# A nanobody against a Por secretion system sorting domain protein

The target is the Por secretion system C-terminal sorting domain-containing protein of Epilithonimonas hungarica.

Target sequence: MGIVALMNIKNSIKVYPNPVSAGNQYTVNITWDGPALNQIYNLQVYNGNGGYVFGYQPTNGINYTTFSLQNQLPGIFIVNFTLNTGQVISKNILKW

Starting nanobody, numbered sequentially: QVQLVESGGGSVQAGGSLRLSCAASGVLVDNSLLGWFRQAPGKQREFVAAIVLSGGFTYYADSVKGRFTITRDNAKNTMYLQMDSLKPEDTAVYYCNAKRILRRSSYDDYWGQGTQVTVSS

Predicted starting complex, target first:
């Protein structure tokens, strides 16, 4: 998959709110639509020290997931999206 | 302990620019989070922008993206918020905030006293 197609997929993945805070109980929402729809094999979330936090494997027709960072320290979290091609796209979440 | 002091607030006409400063006294570690919040009269305090010292990642509220820029001067222990293309709805008291990660899964939370920004039409 070429660079433009990967960027289109990455841009159609939304992670919100960013930052997450106590006002939303540190709840993260992830949606994927348009170019990203049905392209994601799984996603995995890691804290800034590389510790595993959350994982999700979408089934056909599902375009969202949600999870809480309540039990994590404030900081950067990395979401790795493994595509059906095996390529990986990353997005960051700030917990405030 | 860390103390935060904001400066650079003032009055400006719509379309104008201001630069806010947040000077920190005390030690901020690499995993500290620095940010700006604002509170307009009768409203809840809202997130504006943040910078993570480790890696220099920045985050912006949608309402300020493309208009505001957060930066850090490590030598002066100072965070800046450059505010361009100001609108009347940007009128608020602006607060800087720092979170310092401690051992044992905890953090300290520090707030400045705030600086007033007023944008007239």
């Amino acid at each position: 998959m070429g660079i433009v197609a990967l960027m289109n997929i990455k841009n159609s993945i939304k992670v919100y709110p960013n930052p997450v805070s106590a006002g939303n109980q540190y709840t993260v929402n992830i949606t994927w639509d348009g170019p990203a729809l049905n392209q994601i094999y799984n996603l995995q979330v890691y804290n800034g020290n590389g510790g595993y936090v959350f994982g999700y494997q979408p089934t056909n027709g599902i375009n969202y997931t949600t999870f809480s960072l309540q039990n994590q320290l404030p900081g950067i979290f990395i979401v790795n999206f493994t595509l059906n091609t095996g390529q990986v796209i990353s997005k960051n979440i700030l917990k405030w | 302990q860390v103390q935060l002091v904001e400066s650079g607030g003032g009055s400006v006409q719509a379309g104008g620019s201001l630069r806010l400063s947040c000077a920190a006294s005390g030690v901020l570690v690499d995993n500290s989070l620095l940010g700006w919040f604002r509170q307009a009269p009768g409203k809840q305090r809202e997130f504006v922008a943040a910078i993570v010292l480790s890696g220099g990642f920045t985050y912006y509220a949608d309402s300020v993206k493309g208009r505001f820029t957060i930066t850090r001067d490590n030598a002066k222990n100072t965070m800046y918020l450059q505010m361009d293309s100001l609108k009347p709805e940007d009128t608020a008291v602006y607060y800087c905030n720092a979170k310092r990660i401690l051992r044992r899964s905890s953090y300290d939370d520090y707030w400045g006293q705030g600086t007033q920004v007023t944008v007239s039409s």

All structures and outcomes here are computed predictions, and none has been checked by measurement.

## The loop at target L73 and P74 and its surroundings

Trial 1 changes the binder from A to M at position 50, I to Y at 101 and S to I at 105, and predicted binding is reduced. In the starting design, which serves as the template, binder A50 in CDR2 rests against target W96, while CDR3 residues I101 and S105 graze target L73. Methionine may crowd the tryptophan, but the variant has no reliable pose to show this.

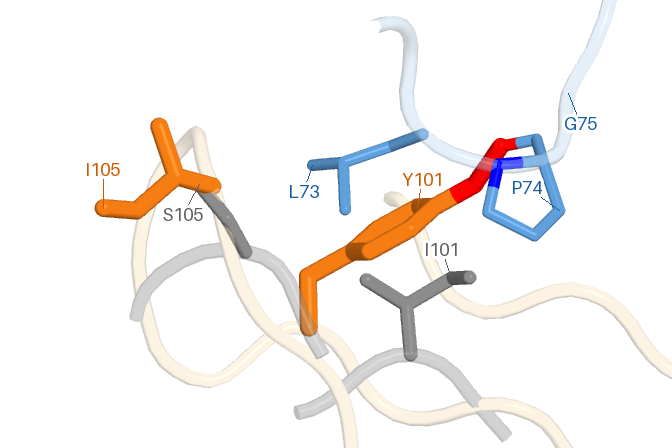
I to Y at 101 and S to I at 105 beside target L73 and P74, with old side chains gray, new ones orange and target residues blue. Only one of the repeated predictions is pictured each time, with dashes for its possible hydrogen bonds; some don't hold up in repeat predictions, and the text doesn't count them.

In trial 2, V to D at position 52, S to Y at 105 and S to G at 106 are disfavored by the calculation. Binder V52 originally meets target I76, and both serines skim target L73. The variant's placement is uncertain, so the contacts leave the loss unexplained.

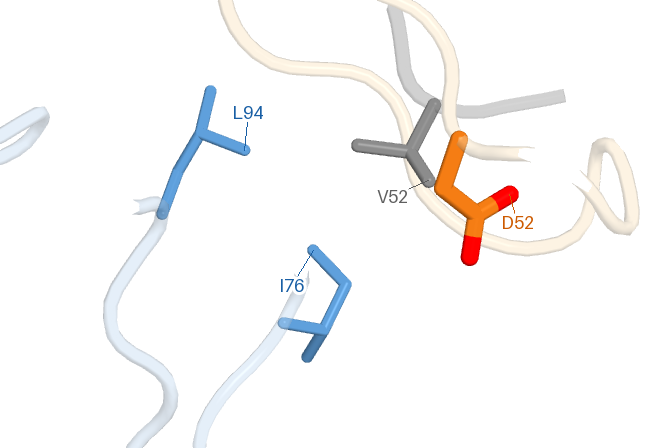
V to D at 52, near target I76 and L94.

Trial 3 combines Y to H at position 59, I to V at 101 and S to D at 105, leaving predicted binding about unchanged. Binder H59 in CDR2 keeps the tyrosine's packing against target N18 and L94 and adds a hydrogen bond to N18. Binder V101 settles against target L73, which binder D105 only brushes. The added contacts bring no clear gain, and the template stays.

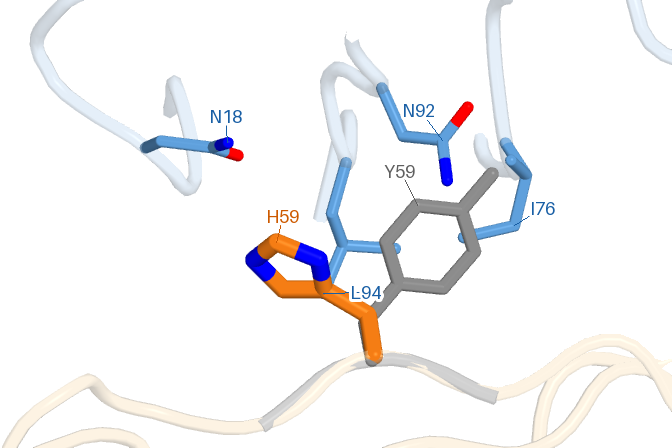
Y to H at 59 near target N18 and L94, with the old binder laid onto the new pose.

## The surface between target P74 and W96

With L to N at position 33, F to M at 57 and Y to M at 107, the trial 4 variant is expected to be a weaker binder. In the template, L33 in CDR1 covers target P74, G75 and W96, while binder F57 and Y107 lie against target I76 and P74 respectively. A polar amide and the loss of two rings plausibly erode this nonpolar cover, although no dependable pose emerges.

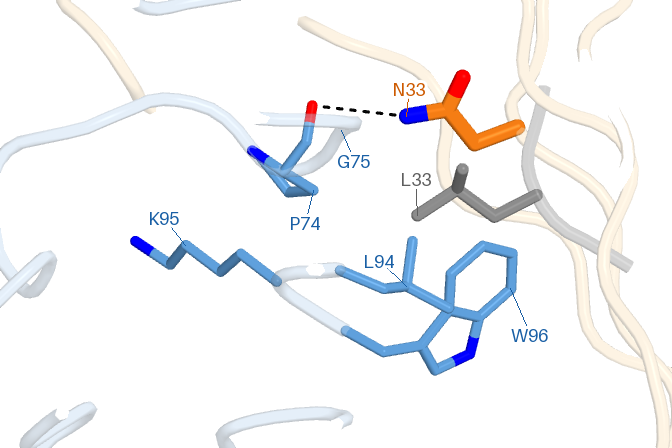
L to N at 33, facing target P74, G75 and W96.

Trial 5, F to R at position 57, K to R at 99 and S to G at 106, is computed to be unfavorable. Binder K99 in CDR3 lies along target P74 and W96, where a broad guanidinium group may fit less well. Binder R57 would also bring charge toward target I76. Both readings are tentative, since the variant cannot be placed with confidence.

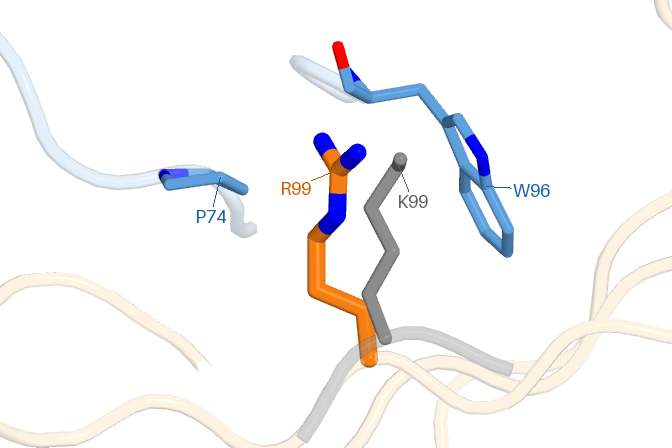
K to R at 99, beside target P74 and W96.

Trial 6 makes G to Y at position 35, A to G at 50 and K to T at 99, and predicted binding falls. All three original binder residues border target W96, the glycine only lightly. Adding a ring while shortening two side chains probably reshapes the tryptophan's seat, but the new arrangement is unresolved.

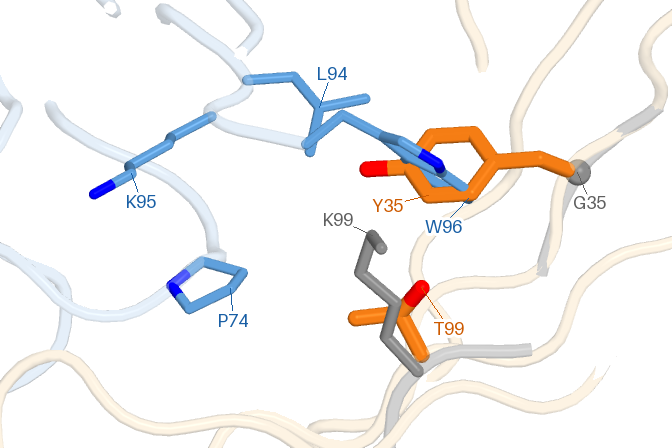
G to Y at 35 and K to T at 99 near target P74 and W96, with the variant laid onto the template's pose.

## The patch from target N18 to L94 and W96

In trial 7, G to N at position 55 and Y to L at 59 improve predicted binding. Binder N55 just reaches target I76, where glycine has no steady contact. Binder L59 retains target N18 and L94 and adds P19, a nonpolar partner suited to leucine. Elsewhere, binder F57 gains target N92, and binder I101 closes on target L73. Neither replacement is isolated, and both enter the template.

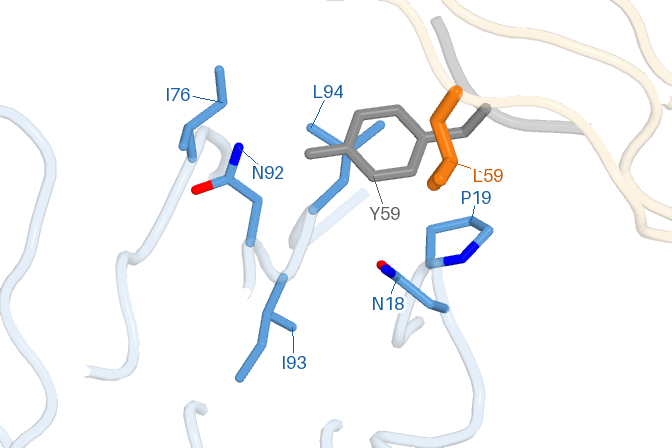
Y to L at 59, among target N18, P19 and L94.

Trial 8 brings L to V at position 33, L to V at 59 and N to Y at 97, and is strongly disfavored by the calculation. Valines may fall short of the surfaces that the leucines cover. Binder N97 in CDR3 packs against target W96 and hydrogen-bonds to it, an arrangement that bulky tyrosine is unlikely to preserve. No trustworthy pose distinguishes these possibilities.

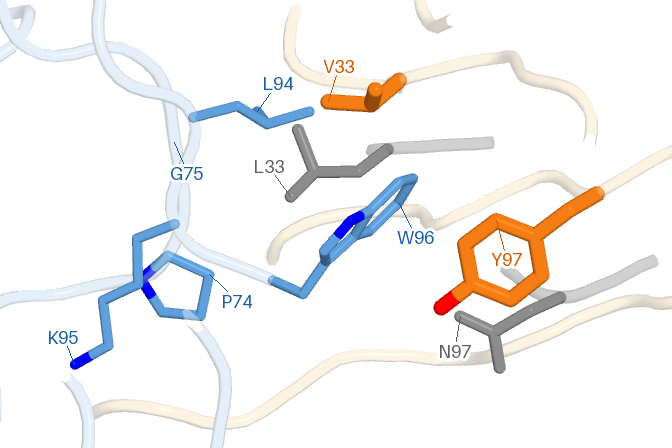
L to V at 33 and N to Y at 97, near target P74 and W96.

For trial 9, V to D at position 52 and L to Y at 59 leave predicted binding essentially level. Binder V52 only grazes target L94 in this template, whereas D52 packs against target I76 and hydrogen-bonds to its backbone. Binder Y59 adds hydrogen bonding to target N18. Losses elsewhere, including the bond from binder N97 to target W96, may offset these gains. Neither replacement is kept.

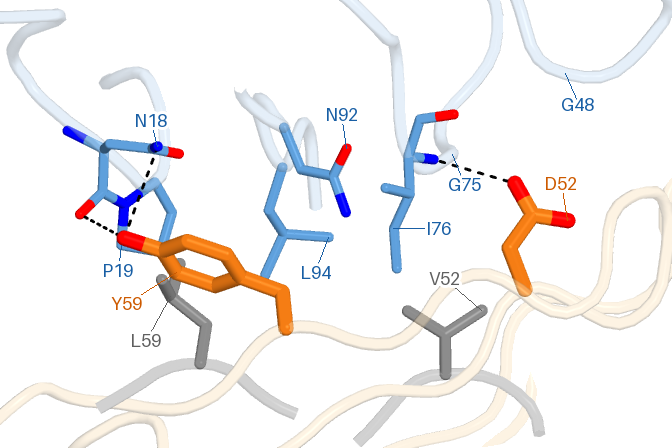
L to Y at 59 and V to D at 52, with target N18, I76 and L94.

Trial 10 pairs G to M at position 35 with S to Y at 106, and predicted binding is greatly reduced. Binder G35 and S106 lightly touch target W96 and L73 respectively. Light contact need not mean spare room, although crowding remains a guess without a reliable pose.

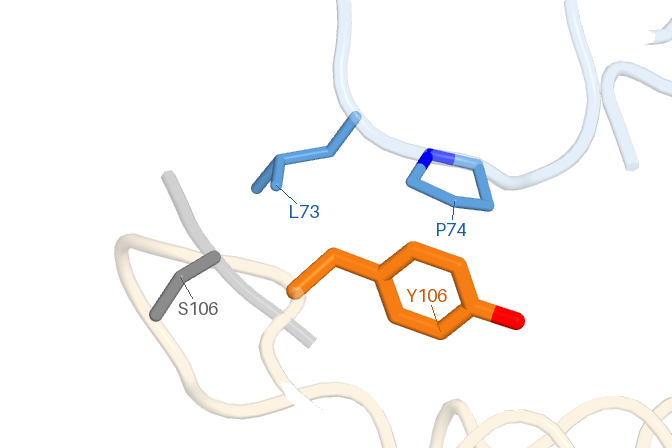
S to Y at 106 near target L73 and P74, with the variant laid onto the template's pose.

Trial 11, L to F at position 34, N to D at 97 and D to E at 108, is strongly favored by the calculation. Binder D97 keeps the asparagine's hydrogen bond and packing with target W96. Binder F34 still only skims that tryptophan, and position 108 still has no steady partner. A carboxylate may accept the hydrogen bond better, but the contacts do not explain so large a gain. All three join the template.

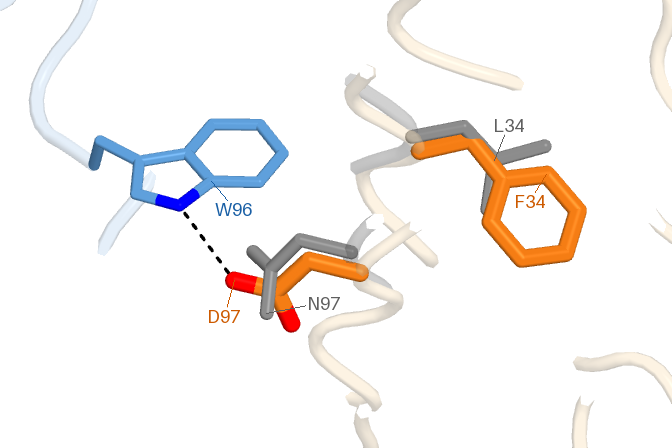
N to D at 97 and L to F at 34, beside target W96.

## The strand face at target I76 and N92 and the adjoining loop

After F to A at position 57 and S to Y at 105, the trial 12 variant is expected to be a much weaker binder. Binder F57 spans target I76 and N92, whereas alanine scarcely reaches I76, and binder L59 also loses target P19. Binder position 105 stays in light contact with target L73, so the missing phenyl ring is the likelier cause.

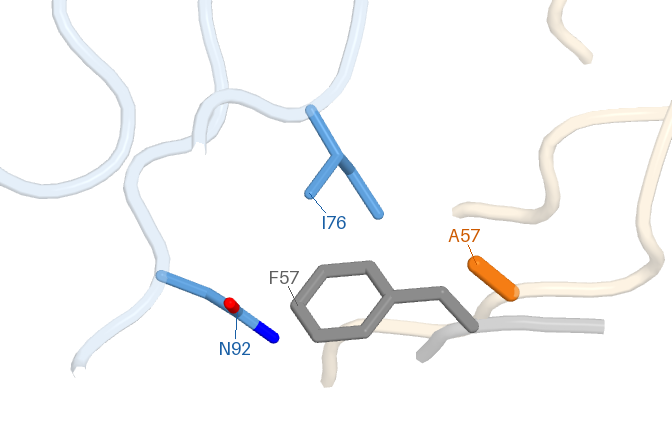
F to A at 57, opposite target I76 and N92.

Trial 13 introduces L to G at position 33, L to Y at 59 and S to G at 105, and is computed to be highly unfavorable. Binder G33 gives up target P74 and G75 and hardly meets W96, which also loses the packing of binder D97. Binder Y59 trades target P19 for I76, while binder G105 merely skirts the loop around target L73. Stripping away the central leucine probably matters, though it is not tested alone.

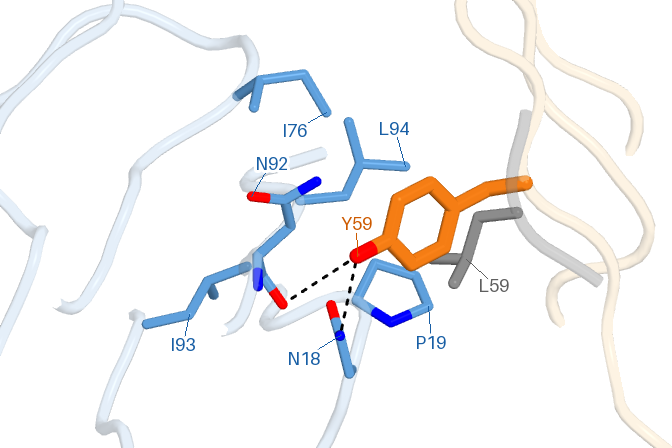
L to Y at 59, near target N18, P19, I76 and L94.

In trial 14, L to Y at position 59, D to N at 97 and E to D at 108 sharply reduce predicted binding. These reversions alter the binder's partners for target P19, L94 and W96, and no credible pose results. Binder F34 remains, which suggests that it cannot sustain the earlier gain by itself.

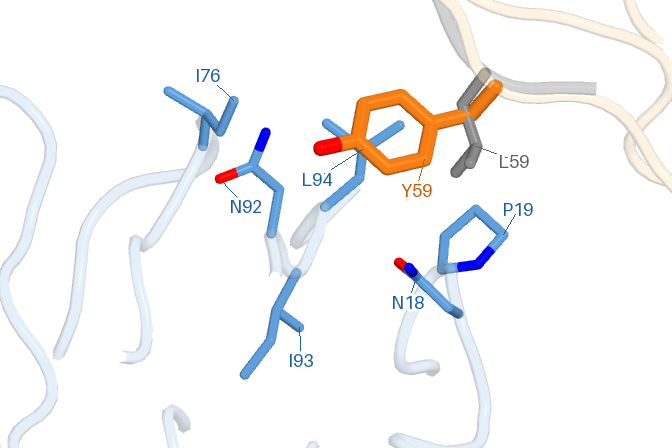
L to Y at 59, with target N18, P19 and L94.

Trial 15 makes V to D at position 52, I to Y at 101 and S to Y at 105, and the variant is expected to be a stronger binder. Where isoleucine meets target P74, binder Y101 covers both L73 and P74 and hydrogen-bonds to the P74 backbone. Binder Y105 now rests on target L73, while binder D52 touches target I76 less than valine does. Binder L33, F47 and A50 gain target L94, though some other packing is lost. Broader aromatic cover of the loop plausibly helps, and all three enter the template. Each also appears in an earlier disfavored combination, so context matters.

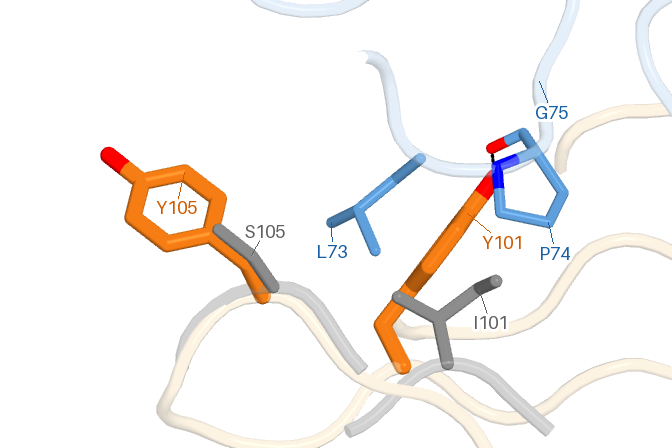
I to Y at 101 and S to Y at 105, beside target L73 and P74.

With L to I at position 59 and S to G at 106, trial 16 leaves predicted binding much the same. Binder I59 adds target I76 and I93 to the leucine's contacts with N92 and L94, but binder L33 loses target L94. Binder position 106 still only brushes target L73. The template is retained.

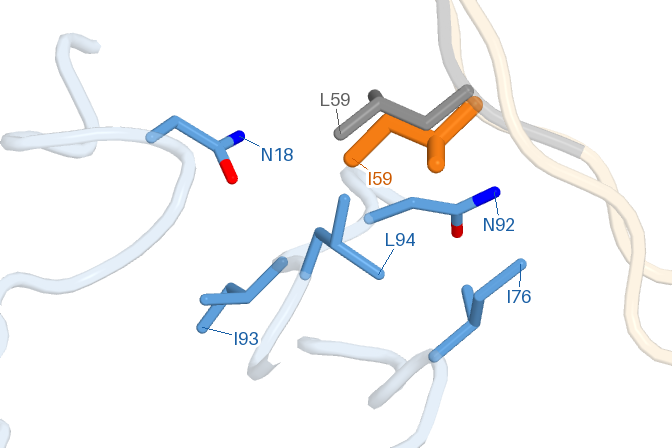
L to I at 59, facing target I76, N92, I93 and L94.

## The interface as a whole

The best design comes from trial 15 and also carries the replacements of trials 7 and 11. Its predicted binding is greatly improved over the start, and its interface is modelled with moderate confidence.

Final sequence: QVQLVESGGGSVQAGGSLRLSCAASGVLVDNSLFGWFRQAPGKQREFVAAIDLSNGFTLYADSVKGRFTITRDNAKNTMYLQMDSLKPEDTAVYYCDAKRYLRRYSYEDYWGQGTQVTVSS

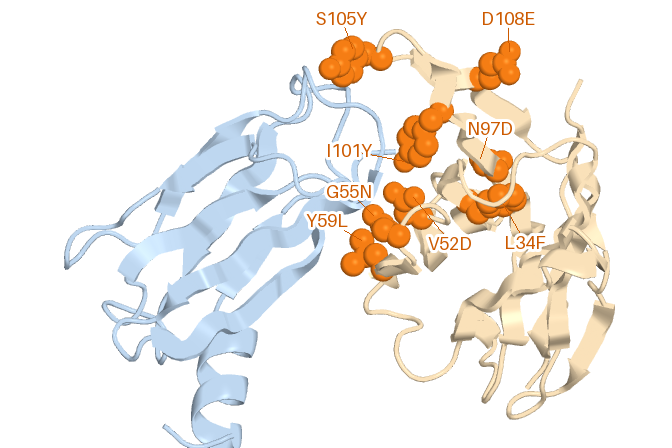
The final complex, with the target pale blue, the binder pale orange and side chains that differ from the start as orange spheres.

The predictions favor broad nonpolar cover of target L73, P74, I76, L94 and W96. Binder L33 lies at the center, joining F37, D97 and K99 around target W96. Binder F47, a small A50 and an aliphatic residue at 59, leucine or isoleucine, cover target L94. The ring of binder F57 suits target I76 and I78, and binder tyrosines at 101, 105 and 107 cover target L73 and P74. Hydrogen bonds link binder N55 to the backbone of target G48, and the backbone of binder T58 to target N92.

The calculation disfavors combinations that shrink binder L33 or make it polar, remove the ring at 57, replace K99, or add bulk at 35, 50 or 97, although none of these changes is tested singly. Extra hydrogen bonds do not reliably improve predicted binding, so the predictions favor preserving the nonpolar packing first.